# Shaping a nanobody interface against MshI

The target is agglutinin biogenesis protein MshI from Pseudomonadota, possibly a single domain of it: MFDSAKIPLEVIDIPEMAQRNIAVRLEEPGRGLALLSFDDDSGLLTVTYNGELYLARHLDVGWEQMVNADEAAKQGYFDRITLELQRSLDNIERQFPFISISRLWVTYMPEAEALRAYLASNLYVAVSVLDLNEVFDFSRVPAVGALDNQARFFLTLGASLRHEEIAL

The starting binder is a nanobody of 119 residues: QVKLQESGGGLVQPGGSLRLSCASSVPISSFNGMGWYRQAPGKQRELVAGITRFGTTNYADSVKGRFTISRDDAKNTVFLQMNSLTTEDTAVYYCNARLLLPDRLPNYWGQGTQVTVSS

A model of the two together, with the target as the first chain:
Amino acid sequence: MFDSAKIPLEVIDIPEMAQRNIAVRLEEPGRGLALLSFDDDSGLLTVTYNGELYLARHLDVGWEQMVNADEAAKQGYFDRITLELQRSLDNIERQFPFISISRLWVTYMPEAEALRAYLASNLYVAVSVLDLNEVFDFSRVPAVGALDNQARFFLTLGASLRHEEIAL
Amino acid sequence: QVKLQESGGGLVQPGGSLRLSCASSVPISSFNGMGWYRQAPGKQRELVAGITRFGTTNYADSVKGRFTISRDDAKNTVFLQMNSLTTEDTAVYYCNARLLLPDRLPNYWGQGTQVTVSS
């Protein structure tokens, strides 16, 4: 948890906006960006463009299910993720033809590289694993930056990046 | 029922060019996307270039600026123009098409065409 910011509970109840706050740091000028994150039992896909959220899709597959699966079950989870991603990308291109998605980022979690390779082979978009240390400086809170902890702190970090001032 | 047939492969010198074609037995407008993959000996199959039904293209970093994917819906054909070829481009090139169905995303593969770049 960042020491300088305590995030109100109502902000934490909007995970799509927390994820958007991280995604906008990764955007290429004039291009859209897809970001896929995982909690232990669920996933969240967002598409952002010019700092705005255009799509948010929840998935019923989390990193814990993928880590604990044998190879056949893991393949099934990867197929489900791929289907939902392709459906979402198709929807974005149809509804917002001015958005050209530059890259799909997948947040670090166990199996992230296996998933990245699968998605790169099955989607027509470049796919990268996100290491949050490449976006943020965690020198004062190294536990948050540790790869094994990034999935746990992802939405909390995104919520802490809120730029709006609370006025009374 | 869906058949993809590649053509245009062959032997070429470094620095040369080739144009691959992939003809489809069904209208290519029915696919959500089409693309080219390649597999070199001892390596995994990798995406080279893709094009969506809306015309958005993506390329592997190793081929950006040298390769161009395009489609011709009237001919039911997808093309890969390969310029400035190097020996690292030697591989079997496979055409791929994807069809988004309500509950699955089947892939269709061609039989592949060999591209050999040798000095």

Residues are numbered sequentially along each chain, without an antibody numbering scheme. All structures and binding changes are computed, not measured, and reflect how a structure prediction model rates each interface.

On the target, a helical stretch presents Thr82, Leu83 and Gln86, followed by the charged Arg87, Asp90, Glu93 and Arg94. Nearby, Ser121 and Asn122 lead into a loop carrying Tyr124. The starting binder meets this site with its three variable loops, CDR1 to CDR3, and part of its framework. Each variant is built from the best design so far, the current lead, and compared with it.

## The helical face from Gln86 to Arg94

The first variant changes leucine 105 to lysine in CDR3, and its predicted affinity falls sharply. Binder Leu105 rests against target Gln86, whereas the lysine variant has no reliable placement on the target. A likely reason is that a charged side chain costs more to take out of water than a nonpolar one. The starting design remains the current lead.

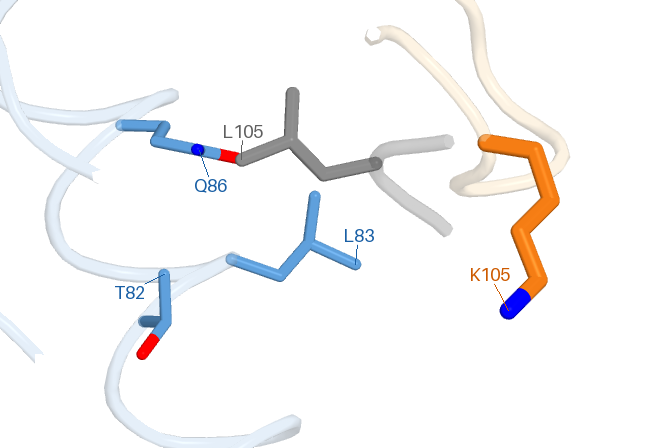
Leucine 105 to lysine, with the old side chain in gray, the new one in orange, and target Thr82, Leu83 and Gln86 in blue. Dashes in these pictures mark polar contacts in a single prediction; a bond that most other predictions lack is treated as absent in the text.

The effect of changing glycine 33 to serine in CDR1 and threonine 52 to aspartate in CDR2 is strongly negative for predicted binding. Binder Gly33 only grazes target Tyr124, while binder Thr52 lies against target Glu93 and hydrogen bonds to it. The model cannot place this variant with confidence. Aspartate may repel the glutamate, and serine may crowd the tyrosine, but the two effects cannot be separated. Neither change is kept.

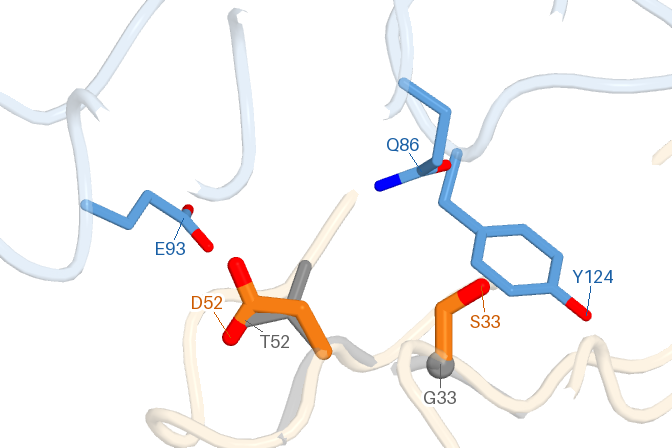
Glycine 33 to serine and threonine 52 to aspartate, laid onto the earlier pose beside target Gln86, Glu93 and Tyr124.

According to the structural model, changing arginine 98 to tyrosine in CDR3 greatly increases binding. The arginine touches target Asn122 and Tyr124 and hydrogen bonds to the Asn122 backbone. The tyrosine still meets Tyr124, but also lies against target Gln86 and hydrogen bonds to it. Binder Leu105 gains contact with target Thr82 and Leu83, while binder Tyr37 and Asn107 lose their respective hydrogen bonds to target Ser121 and Asn122. A rigid ring spanning helix and loop appears to outweigh those losses. This variant becomes the current lead.

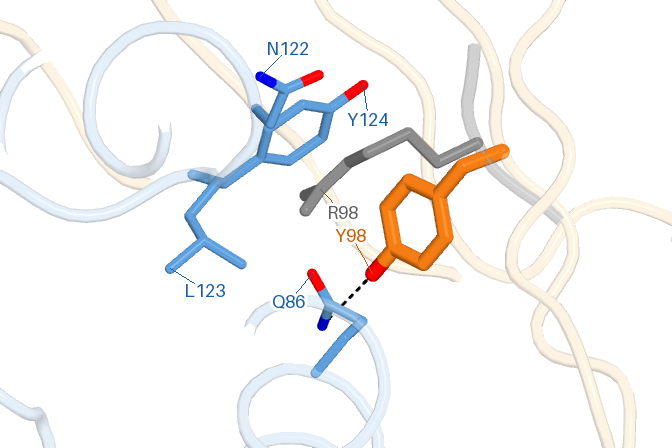
Arginine 98 to tyrosine, shown with target Gln86, Asn122, Leu123 and Tyr124.

Predicted affinity after changing phenylalanine 54 to arginine in CDR2 stands about level with that of the current lead. Both side chains lie against target Glu93 and Arg94. The arginine adds salt bridges to target Asp90 and Glu93, but also brings its positive charge near Arg94. Repulsion and the cost of shedding water may cancel the attraction. The current lead keeps Phe54.

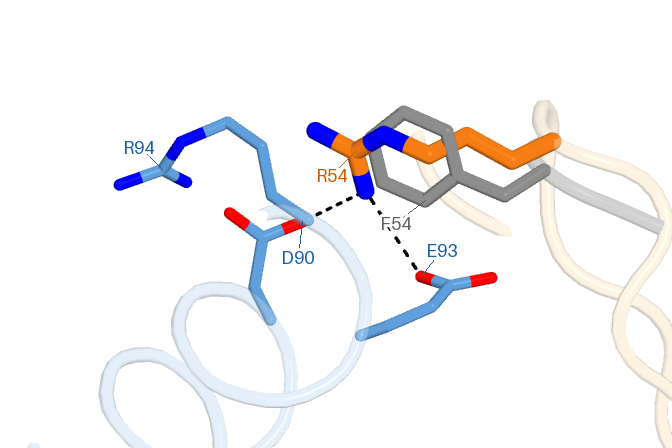
Phenylalanine 54 to arginine, beside target Asp90, Glu93 and Arg94.

Changing glycine 55 to serine in CDR2 and aspartate 103 to glycine in CDR3 seems to hurt predicted binding badly. Binder Gly55 only brushes target Glu93, and binder Asp103 scarcely reaches target Leu83 and Arg87, so contacts do not explain why no credible complex emerges. Removing or adding glycine alters backbone freedom, which could disturb either loop. Both changes are dropped.

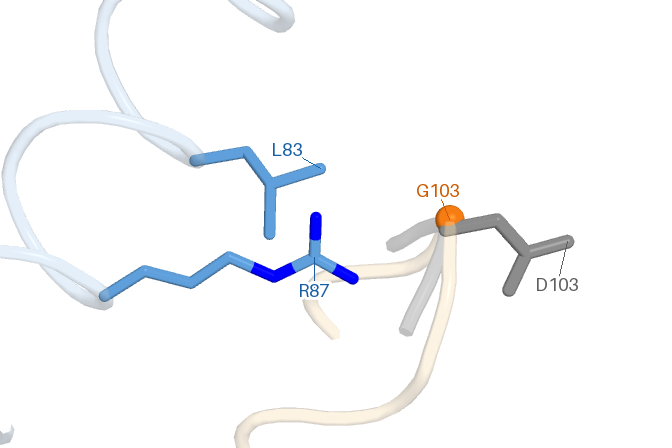
Aspartate 103 to glycine, near target Leu83 and Arg87.

## CDR3 and CDR2 along the target helix

The next variant changes phenylalanine 54 to tyrosine and tyrosine 98 to arginine, and its modelled affinity falls. Binder Tyr54 keeps the phenylalanine's contacts with target Glu93 and Arg94. Binder Arg98 leaves target Gln86 and hydrogen bonds to the backbone of target Ser121 and Asn122, while binder Leu105 loses target Thr82 and Leu83. Because this undoes the earlier gain, position 98 is the likelier cause, though it is not isolated here. The current lead stands.

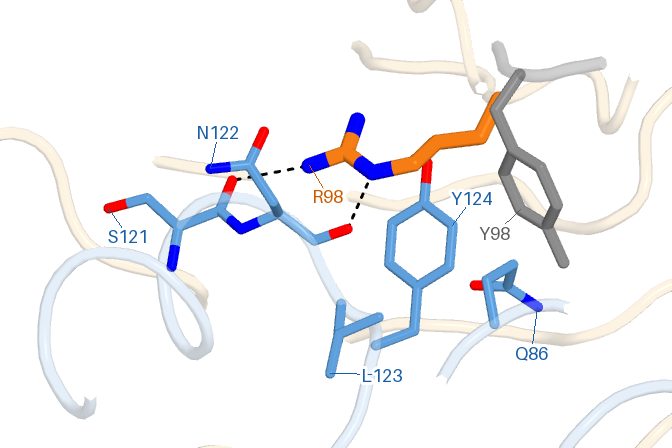
Tyrosine 98 to arginine, with target Gln86, Ser121, Asn122 and Tyr124.

The predicted effect of two CDR3 changes, tyrosine 98 to leucine and proline 102 to phenylalanine, is negative for binding. Leucine still touches target Gln86 and Tyr124, but has no hydroxyl to hydrogen bond with Gln86. Binder residue 102 keeps its backbone hydrogen bond to target Arg87. The missing hydroxyl may matter, as may the loss of proline's stiffness. Neither change carries forward.

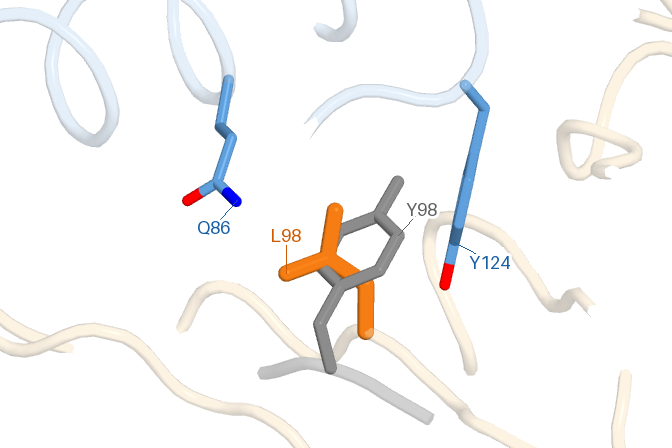
Tyrosine 98 to leucine, beside target Gln86 and Tyr124.

In the model, changing leucine 100 to tyrosine and leucine 105 to isoleucine greatly decreases binding. These CDR3 leucines cover the target helix: Leu100 lies on Gln86, Arg87 and Asp90, and Leu105 on Thr82, Leu83 and Gln86. The variant finds no dependable position. A bulkier ring, or a branch closer to the backbone, could spoil a close fit. Both leucines stay.

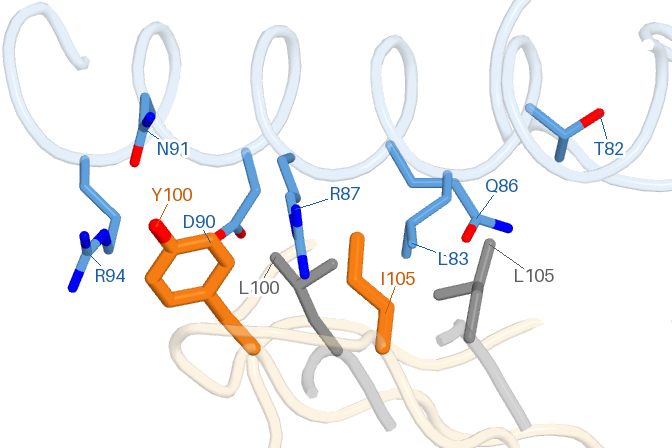
Leucine 100 to tyrosine and leucine 105 to isoleucine, with target Thr82, Leu83, Gln86, Arg87 and Asp90.

Computed affinity after changing threonine 52 to asparagine and tyrosine 98 to isoleucine stands far below that of the current lead. Binder Asn52 keeps the hydrogen bond to target Glu93 but loses the packing. Binder Ile98 touches target Tyr124 and no longer reaches Gln86. The hydrogen bonds from binder Tyr37 and Asn107 return, evidently without compensating. Both changes reduce contact with the helix, which may explain the drop, and both are discarded.

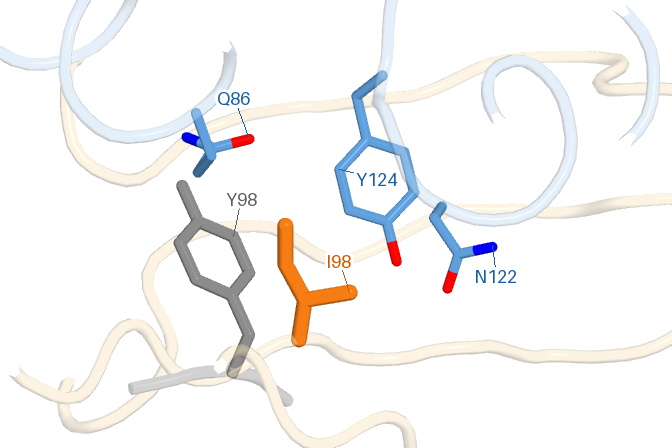
Tyrosine 98 to isoleucine, near target Gln86, Asn122 and Tyr124.

## Around target Tyr124 and Glu93

Changing glycine 33 to tryptophan in CDR1 appears very harmful to predicted binding. Where glycine makes only glancing contact with target Tyr124, tryptophan settles against target Tyr54, Phe96 and Phe98, and the binder sits differently. The large ring probably does not fit the original arrangement, and aromatic contacts elsewhere do not make up for it. Gly33 is retained.

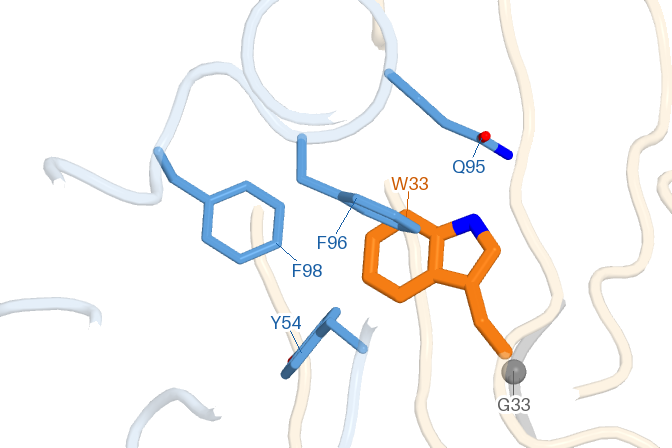
Glycine 33 to tryptophan, with the old binder laid onto the new pose near target Tyr54, Phe96 and Phe98.

When the binder is modified by changing phenylalanine 54 to threonine and leucine 105 to histidine, its expected affinity falls steeply. Both positions give up their helix contacts. Binder Thr54 hydrogen bonds to target Glu52, and binder His105 meets target Leu55 and Ala56, bonding to the latter's backbone. Hydrogen bonds from binder Thr56, Asn58 and Tyr98 to target Glu93, Tyr124 and Gln86, respectively, also vanish. The two polar replacements seem to unsettle the wider interface, and neither is kept.

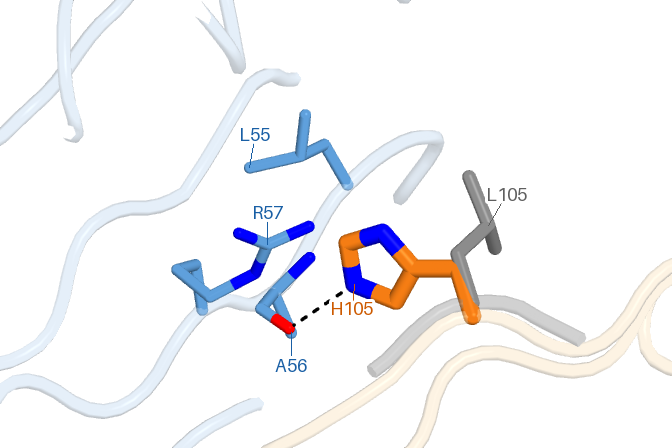
Leucine 105 to histidine, with the old binder laid onto the new pose near target Leu55, Ala56 and Arg57.

The effect of changing glycine 50 to glutamine in CDR2 and aspartate 103 to glutamate in CDR3 is strongly negative for modelled binding. Binder Gly50 just reaches target Tyr124, and binder Asp103 skims target Leu83 and Arg87. No trustworthy complex is predicted. Glutamine might fill space that Tyr124 needs, but such faint contacts cannot establish a cause. The current lead is unchanged.

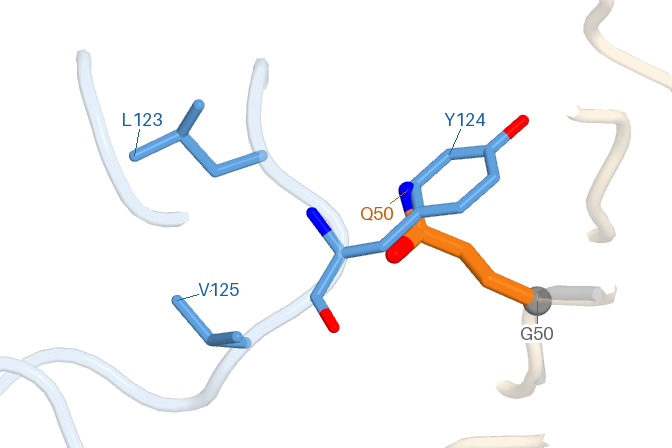
Glycine 50 to glutamine, laid onto the earlier pose beside target Leu123, Tyr124 and Val125.

According to the model, changing arginine 53 to asparagine and phenylalanine 54 to arginine in CDR2 increases binding. Neither residue at position 53 holds a steady contact with the target. Binder Arg54 again forms salt bridges with target Asp90 and Glu93, close to Arg94. Elsewhere, binder Gln44 gains a hydrogen bond to target Arg116, and binder Asn58 gains one to the backbone of target Ile101.

Since Arg54 alone makes little difference, the change at 53 appears to help when Arg54 is present. Removing a neighbouring positive charge may ease repulsion near target Arg94, although Asn53 is never tested alone. This variant becomes the current lead, carrying both changes along with Tyr98.

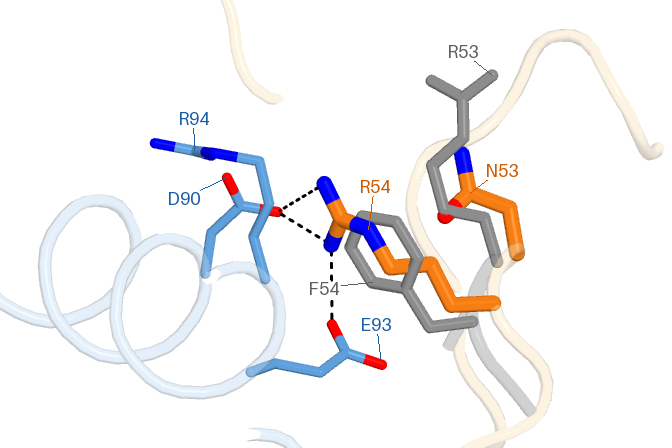
Arginine 53 to asparagine and phenylalanine 54 to arginine, with target Asp90, Glu93 and Arg94.

Predicted affinity after changing arginine 54 to tyrosine stands below that of the current lead. The ring still lies against target Glu93 and Arg94, but the salt bridges are gone. So are the newly gained hydrogen bonds of binder Gln44 and Asn58, and the latter's contact with target Ser102. Next to Asn53, a positive charge seems to offer more than packing alone. Arg54 stays.

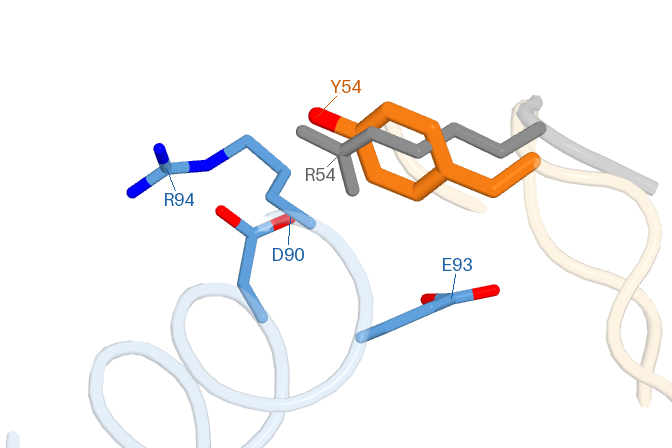
Arginine 54 to tyrosine, beside target Asp90, Glu93 and Arg94.

Changing glycine 35 to arginine in CDR1 and asparagine 96 to serine in CDR3 seems to damage predicted binding severely. Both original residues make backbone hydrogen bonds to target Tyr124, and Asn96 adds a side-chain hydrogen bond and packing. The variant has no convincing placement. Arginine may crowd the tyrosine, and serine may be too short to hold it. Neither change is adopted.

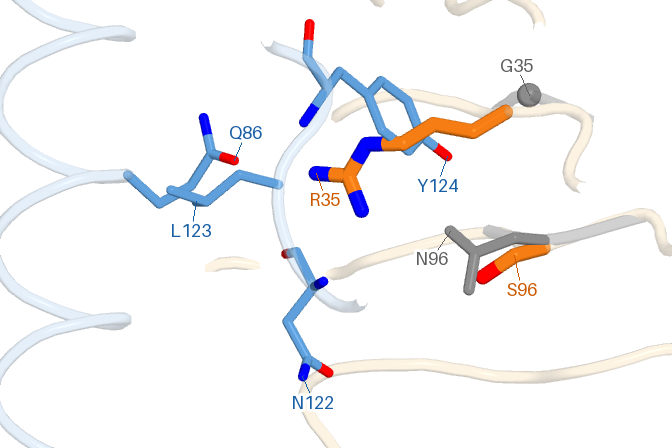
Glycine 35 to arginine and asparagine 96 to serine, laid onto the earlier pose near target Gln86, Asn122 and Tyr124.

## The whole interface

The best design combines arginine 53 to asparagine, phenylalanine 54 to arginine and arginine 98 to tyrosine. Its interface is modelled with confidence, and it is predicted to bind far better than the starting design.

Its sequence is: QVKLQESGGGLVQPGGSLRLSCASSVPISSFNGMGWYRQAPGKQRELVAGITNRGTTNYADSVKGRFTISRDDAKNTVFLQMNSLTTEDTAVYYCNAYLLLPDRLPNYWGQGTQVTVSS

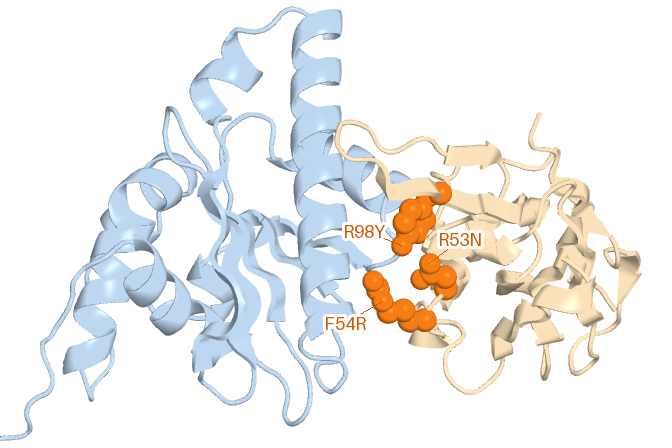
The final complex, with the target in pale blue, the binder in pale orange, and side chains that differ from the start as orange spheres.

The predictions favor a binder that holds target Tyr124 and the neighbouring helix together. Around Tyr124, they favor keeping the binder's glycines at 33, 35 and 50 and the hydrogen-bonding Asn96, with Tyr37, Leu47 and Asn58 supplying further contacts. At binder position 98, the preferred side chain is tyrosine, which touches Tyr124 while hydrogen bonding to target Gln86.

Along the helix, they favor binder leucines at 100 and 105, threonines at 52 and 56 against target Glu93, and arginine at 54 facing target Asp90 and Glu93, with a neutral asparagine at 53. The clearest things to avoid are a bulky ring at 33, lysine at 105 and arginine at 98. Paired changes also caution, less specifically, against an acid at 52 and against adding or removing loop glycines, even where those positions hardly contact the target.